Scientist: How does a small helical binder grip a site that mixes bulky tryptophans, charged arginines and glycine-rich loop, where there is mostly backbone to hold? The target is a chagasin domain-containing protein of proteinase inhibitor family I42, from Micromonosporaceae.

Target: MARLELTEADAGRSYPAAPGDLVVVQLAETPSSGYRWQLDAVDSAVLAPAGDSFRPEREGWGGVGSRQLRFTATGGGRTALRLVLSRGWEAGERPARRFEVTIHVTDPVRSD

Starting 68-residue minibinder: SEEETLAEIAQTIRDFLRVMKPKAKSDADLFKMGEDFVKKDFMPYFGKDMNKKIFEEMKKAHEVVIGE

A model of the two together, with the target as the first chain:
Amino acid sequence: MARLELTEADAGRSYPAAPGDLVVVQLAETPSSGYRWQLDAVDSAVLAPAGDSFRPEREGWGGVGSRQLRFTATGGGRTALRLVLSRGWEAGERPARRFEVTIHVTDPVRSD
Amino acid sequence: SEEETLAEIAQTIRDFLRVMKPKAKSDADLFKMGEDFVKKDFMPYFGKDMNKKIFEEMKKAHEVVIGE
Repeated sequence: MARLELTEADAGRSYPAAPGDLVVVQLAETPSSGYRWQLDAVDSAVLAPAGDSFRPEREGWGGVGSRQLRFTATGGGRTALRLVLSRGWEAGERPARRFEVTIHVTDPVRSD
Repeated sequence: SEEETLAEIAQTIRDFLRVMKPKAKSDADLFKMGEDFVKKDFMPYFGKDMNKKIFEEMKKAHEVVIGE
């Protein structure tokens, strides 16, 4: 099992993965703003969401931090992974930021 | 600063309550929506003293929004 770690600098690129690999995206987020990175689009048969967490960048009050979004490569195929920075309760507006990569997961070993 | 952060949070709470007001069954229902919102979206990221201030801002925001 390998771990592919991505940041905003990786946006627009394509990466290979194998079934069972963990894809981890770390993106800047400021909780006081109310904006949150949210999953916009993925083929969940290829990459399945595996939770998220937040780490403040600095100890103490009010700083920016990093949202970590995790995905497990589950089936062979190619998928876009699209994330958007938005206020989820506020419908109809363009997201404040977008992130997208393409992940190509190799076919699992077949035993038939 | 703390003051700037609270002002940003207060504006966000007002924005949230304005979006939710047409969906709320009553002013009390809107209050509960605001309470749940700050508990989920803000309070996990701040300490006890700041969370008291955030809750006070939610109460102020609720009074503003129901009076519009």

Colleague: In general, rings offer nonpolar packing, arginines pair with acids, and backbone needs well-aligned hydrogen bonds. Every structure and binding effect here is computed, not measured.

Scientist: Take binder mutant F46→T/G47→D/V64→E. Only F46 has steady contacts, with target W61 and G62.

Colleague: It is predicted to be neutral, so the starting design remains the parent, our running best. T46 keeps only W61, D47 meets target G60, and E64 finds no partner. Gains and losses may cancel.

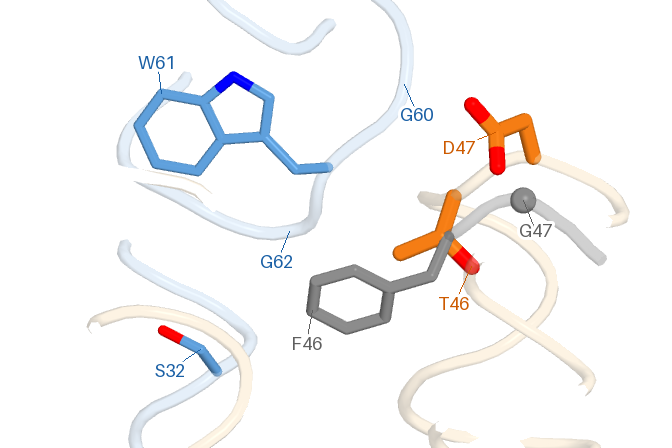
F46→T/G47→D near target G60, W61 and G62, with old side chains gray, new ones orange and target residues blue. In every panel, a dashed line is a polar contact in that particular model; the description keeps to bonds found in a majority of the models.

Scientist: And D41→E/G47→D/D49→E? Of these, only D41 engages the target, through a backbone hydrogen bond to R36.

Colleague: This ranks better and becomes the parent. E41 adds a salt bridge to R36, perhaps through longer reach, and D47 pairs backbones with target G60. E49 makes no lasting contact. No single substitution can take the credit.

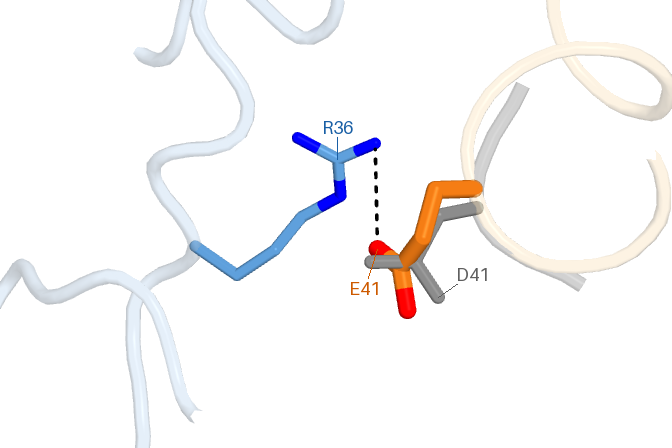
D41→E beside target R36.

Scientist: What about F46→T alone? The ring lies against target W61, G62 and G63.

Colleague: It is a poorer predicted binder. T46 holds only W61. Binder M50 joins it there, but binder Y45 and D47 lose their backbone bonds to that loop, which the ring may have helped align.

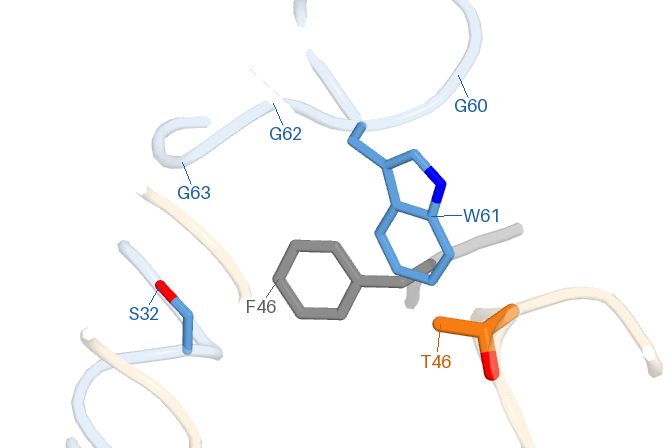
F46→T beside target G60 through G63.

Scientist: M20→L, in helix 1, where methionine has no steady target contact?

Colleague: The ranking hardly moves, so methionine stays. Leucine grazes target W89, probably too lightly to matter.

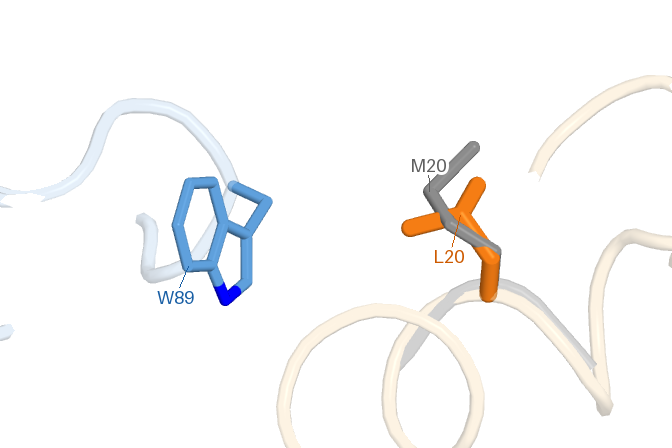
M20→L near target W89.

Scientist: In the same helix, I9 rests on target S32 and F16 on target W89. What does I9→V/F16→Y do?

Colleague: It is predicted to be neutral and is not kept. Both contacts survive, suggesting room for conservative changes.

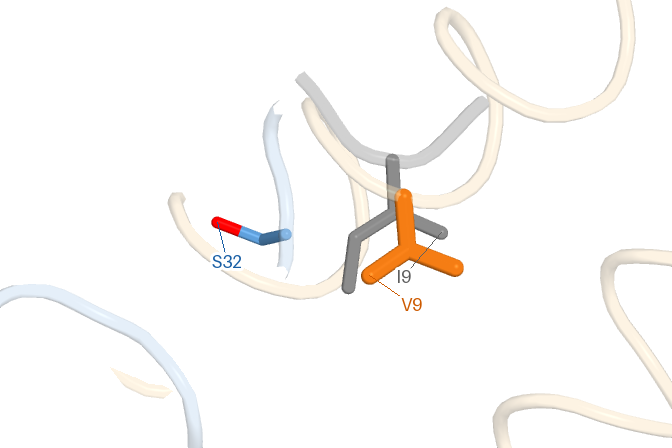
I9→V beside target S32.

Scientist: T5→I/E8→D/V19→F? T5 touches target W61, V19 touches target W89, and E8 lies on target S32 and S33, hydrogen-bonding to S32.

Colleague: It is expected to be a much weaker binder. I5 adds target G63 and F19 keeps W89, but D8 loses the hydrogen bond and S33. Aspartate may be too short, though its effect is not isolated.

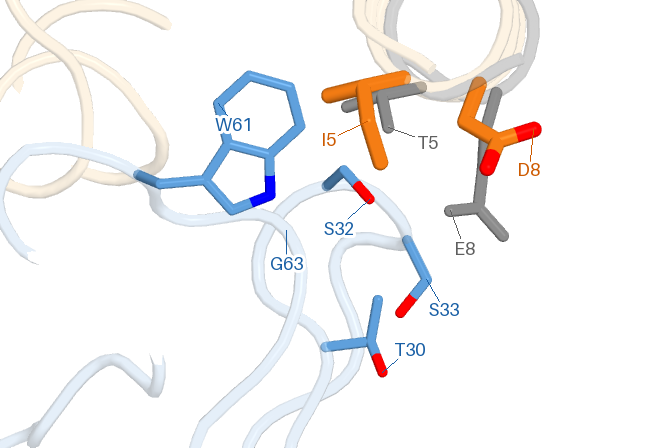
T5→I/E8→D near target S32, S33, W61 and G63.

Scientist: Consider Y45→L/D47→E. Y45, in helix 2, sits against target P31 and F54, hydrogen-bonds to target R67 and pairs backbones with target G62. D47 bonds to target G60.

Colleague: The calculation strongly disfavors it. It yields no reliable placement, so there are no contacts to interpret. Losing tyrosine's ring and hydroxyl is a plausible cause, but E47 may contribute.

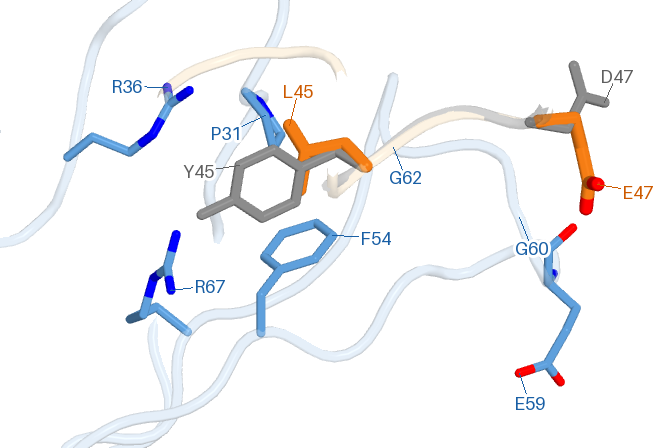
Y45→L/D47→E overlaid on the parent's pose, near target P31, F54, G60 and R67.

Scientist: T12→I/D47→A? D47 has that G60 bond, while T12 hydrogen-bonds to the target backbone at S32 and S33 and touches S33 and W89.

Colleague: That ranks worse. A47 preserves the backbone bond. I12 adds packing against target R87 but has no hydroxyl for hydrogen bonding, and binder E8 releases S32. The lost polar contacts probably outweigh the packing.

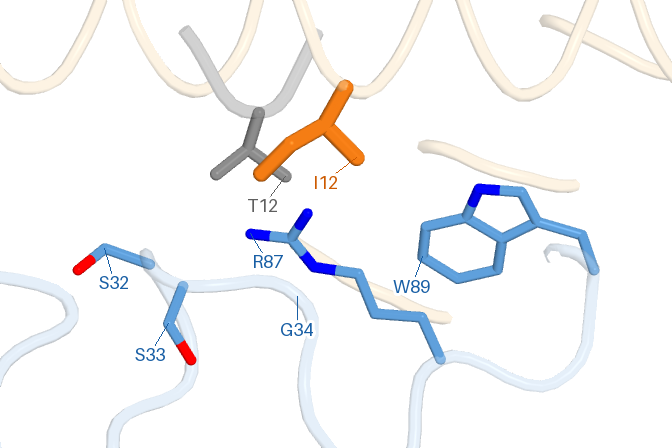
T12→I among target S32, S33, R87 and W89.

Scientist: How about I9→T/F42→L, where both old residues lean on target S32?

Colleague: This is a better predicted binder and the new parent. T9 only brushes S32, L42 skims target P31, S32 and R36, and binder E41 loses its salt bridge. These contacts do not explain the gain.

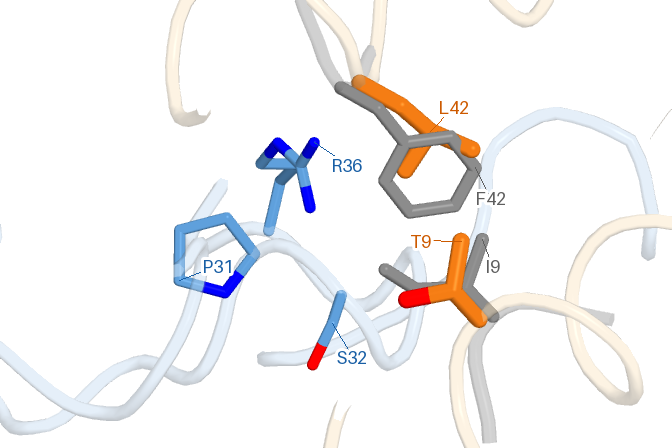
I9→T/F42→L near target P31, S32 and R36.

Scientist: And F46→T on this parent, where the ring contacts target S32, W61 and G62?

Colleague: It is predicted to be beneficial and is carried forward. T46 sits against target G60 and W61, and binder T5 and M50 gain W61. This time the backbone bonds to the loop survive. The parent in which it was deleterious differs only at positions 9 and 42, so smaller residues there may let the loop settle differently.

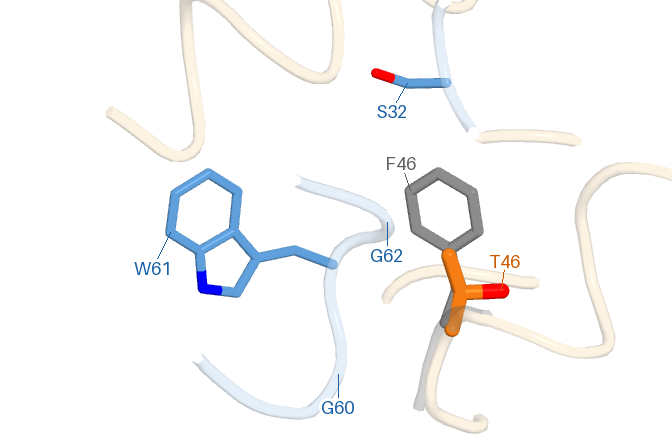
F46→T beside target S32, G60, W61 and G62.

Scientist: E2→G/E8→Y/T12→Y? E2 touches target W61, and E8 and T12 supply hydrogen bonds around target S32 and S33.

Colleague: It ranks far worse, with no dependable bound arrangement. Two large rings may crowd the serines, and glycine may loosen the helix, but the causes cannot be separated.

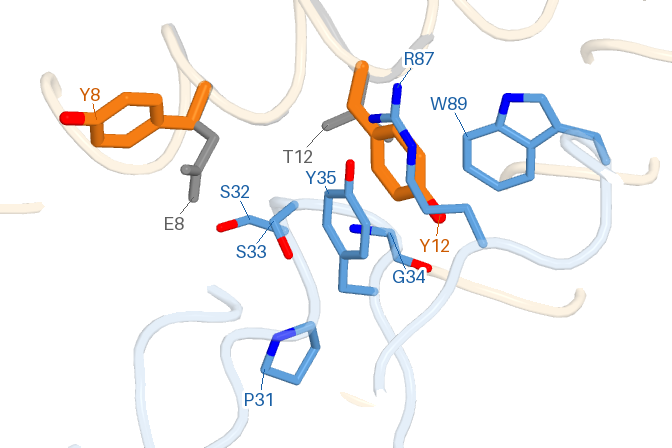
E8→Y/T12→Y overlaid on the parent's pose, near target S32, S33 and W89.

Scientist: What of F37→L/D47→Q? F37 meets target W89, and D47 both touches and bonds to target G60.

Colleague: It is disfavored by the calculation. Both new residues keep those contacts, though binder T46 loses G60. Leucine might cover tryptophan less well than a ring does, but the contacts give no clear answer.

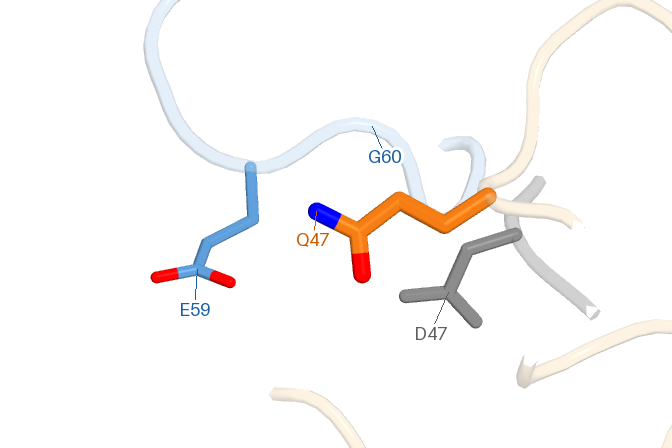
D47→Q beside target E59 and G60.

Scientist: L42→E/Y45→F? L42 lightly meets target P31, S32 and R36, while Y45 engages target P31, F54, G62 and R67.

Colleague: This is a far poorer predicted binder. E42 only grazes R36, F45 shifts to target G60 and W61, and binder D47 loses G60. The missing hydroxyl may release R67, or the new charge may disturb the fit.

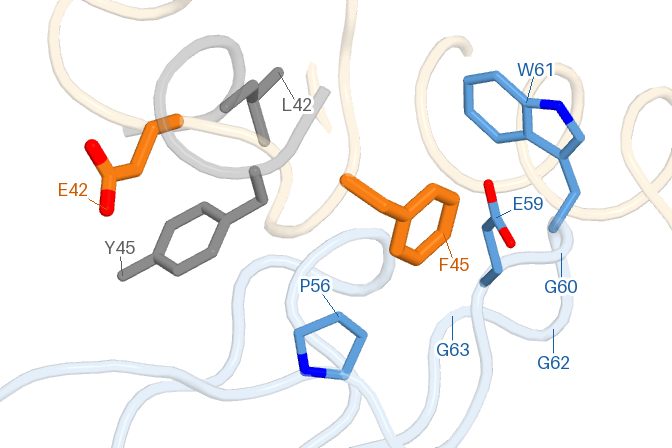
L42→E/Y45→F near target G60, W61 and G62, with the parent overlaid on the new pose.

Scientist: Does E2→K, reversing a charge against target W61, matter?

Colleague: It ranks about level, and the parent stands. Lysine also rests on W61, suggesting that the contact uses the side chain's carbons more than its charge.

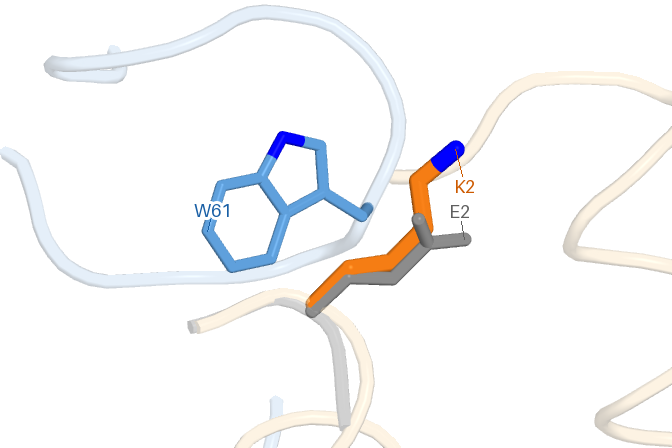
E2→K beside target W61.

Scientist: T46→Y/D47→S/F55→Y? T46 touches target G60 and W61, D47 holds G60, and F55 in helix 3 has no steady target partner.

Colleague: It is predicted to be deleterious. Y46 bonds to the backbone of target S32 and covers target W61 and G62, S47 keeps only its backbone bond, and Y55 stays unengaged. Binder Y45 loses its G62 bond, so added bulk may misalign the loop.

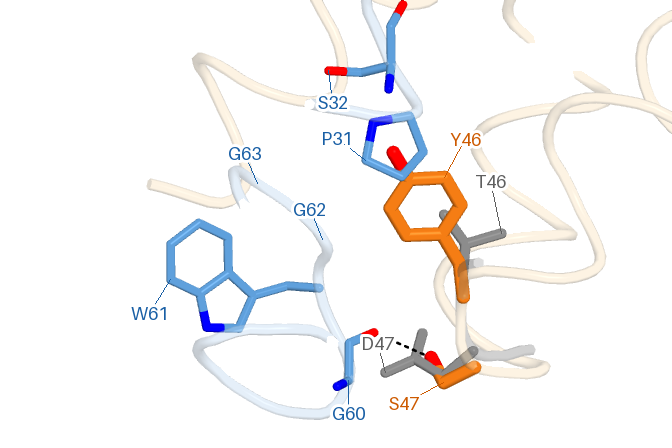
T46→Y/D47→S near target S32, G60, W61 and G62.

Scientist: And E41→N/M50→E? E41 bonds through its backbone to target R36, and M50 lies on target W61.

Colleague: It is expected to be a weaker binder, although both contacts persist and binder E2, L6 and K53 make new ones with W61. A carboxylate may suit that ring less than methionine does, or removing the acid near R36 may carry a cost.

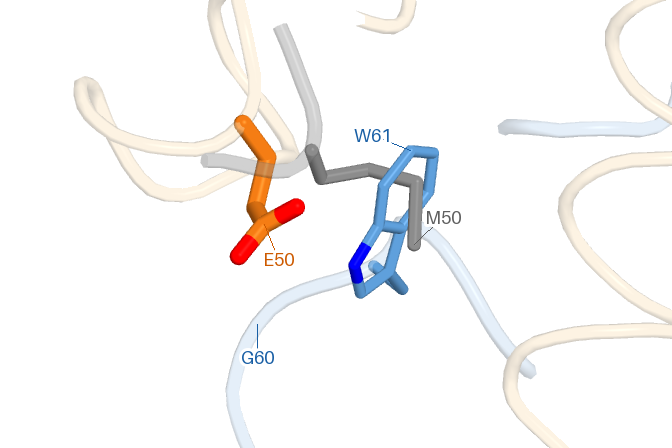
M50→E near target G60 and W61.

Scientist: Which design comes out best overall?

Colleague: The one carrying I9→T/D41→E/F42→L/F46→T/G47→D/D49→E. It ranks far better than the start, and its interface is modelled with confidence.

Final design: SEEETLAETAQTIRDFLRVMKPKAKSDADLFKMGEDFVKKELMPYTDKEMNKKIFEEMKKAHEVVIGE

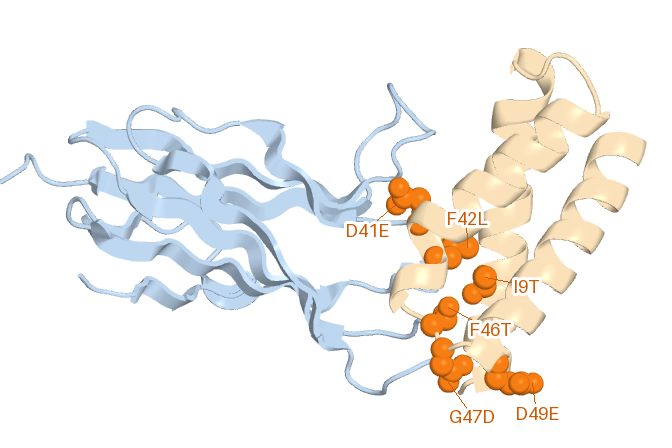
The final complex, with the target pale blue, the binder pale orange and side chains changed from the start as orange spheres.

Scientist: So what does this target want from a binder?

Colleague: The predictions favor polar anchors with packing around both tryptophans. Binder E8 supplies a long acid and T12 a small hydroxyl for target S32 and S33. Binder Y45 offers a ring to target P31 and F54 and a hydrogen bond to R67. The evidence for all three comes from combined substitutions.

Binder F16, V19 and F37 give target W89 a nonpolar cover, while binder E2, T5, T46 and M50 surround target W61. Binder D15, never varied, forms a salt bridge with target R87. The backbones of binder E41, Y45 and D47 bond to target R36, G62 and G60, respectively. Threonine is favored at binder position 46 once T9 and L42 are present.

The predictions argue against mutants that shorten E8, enlarge T12, replace Y45 or put acids at binder positions 42 or 50, and against trading hydrogen bonds to the target's loops for extra bulk.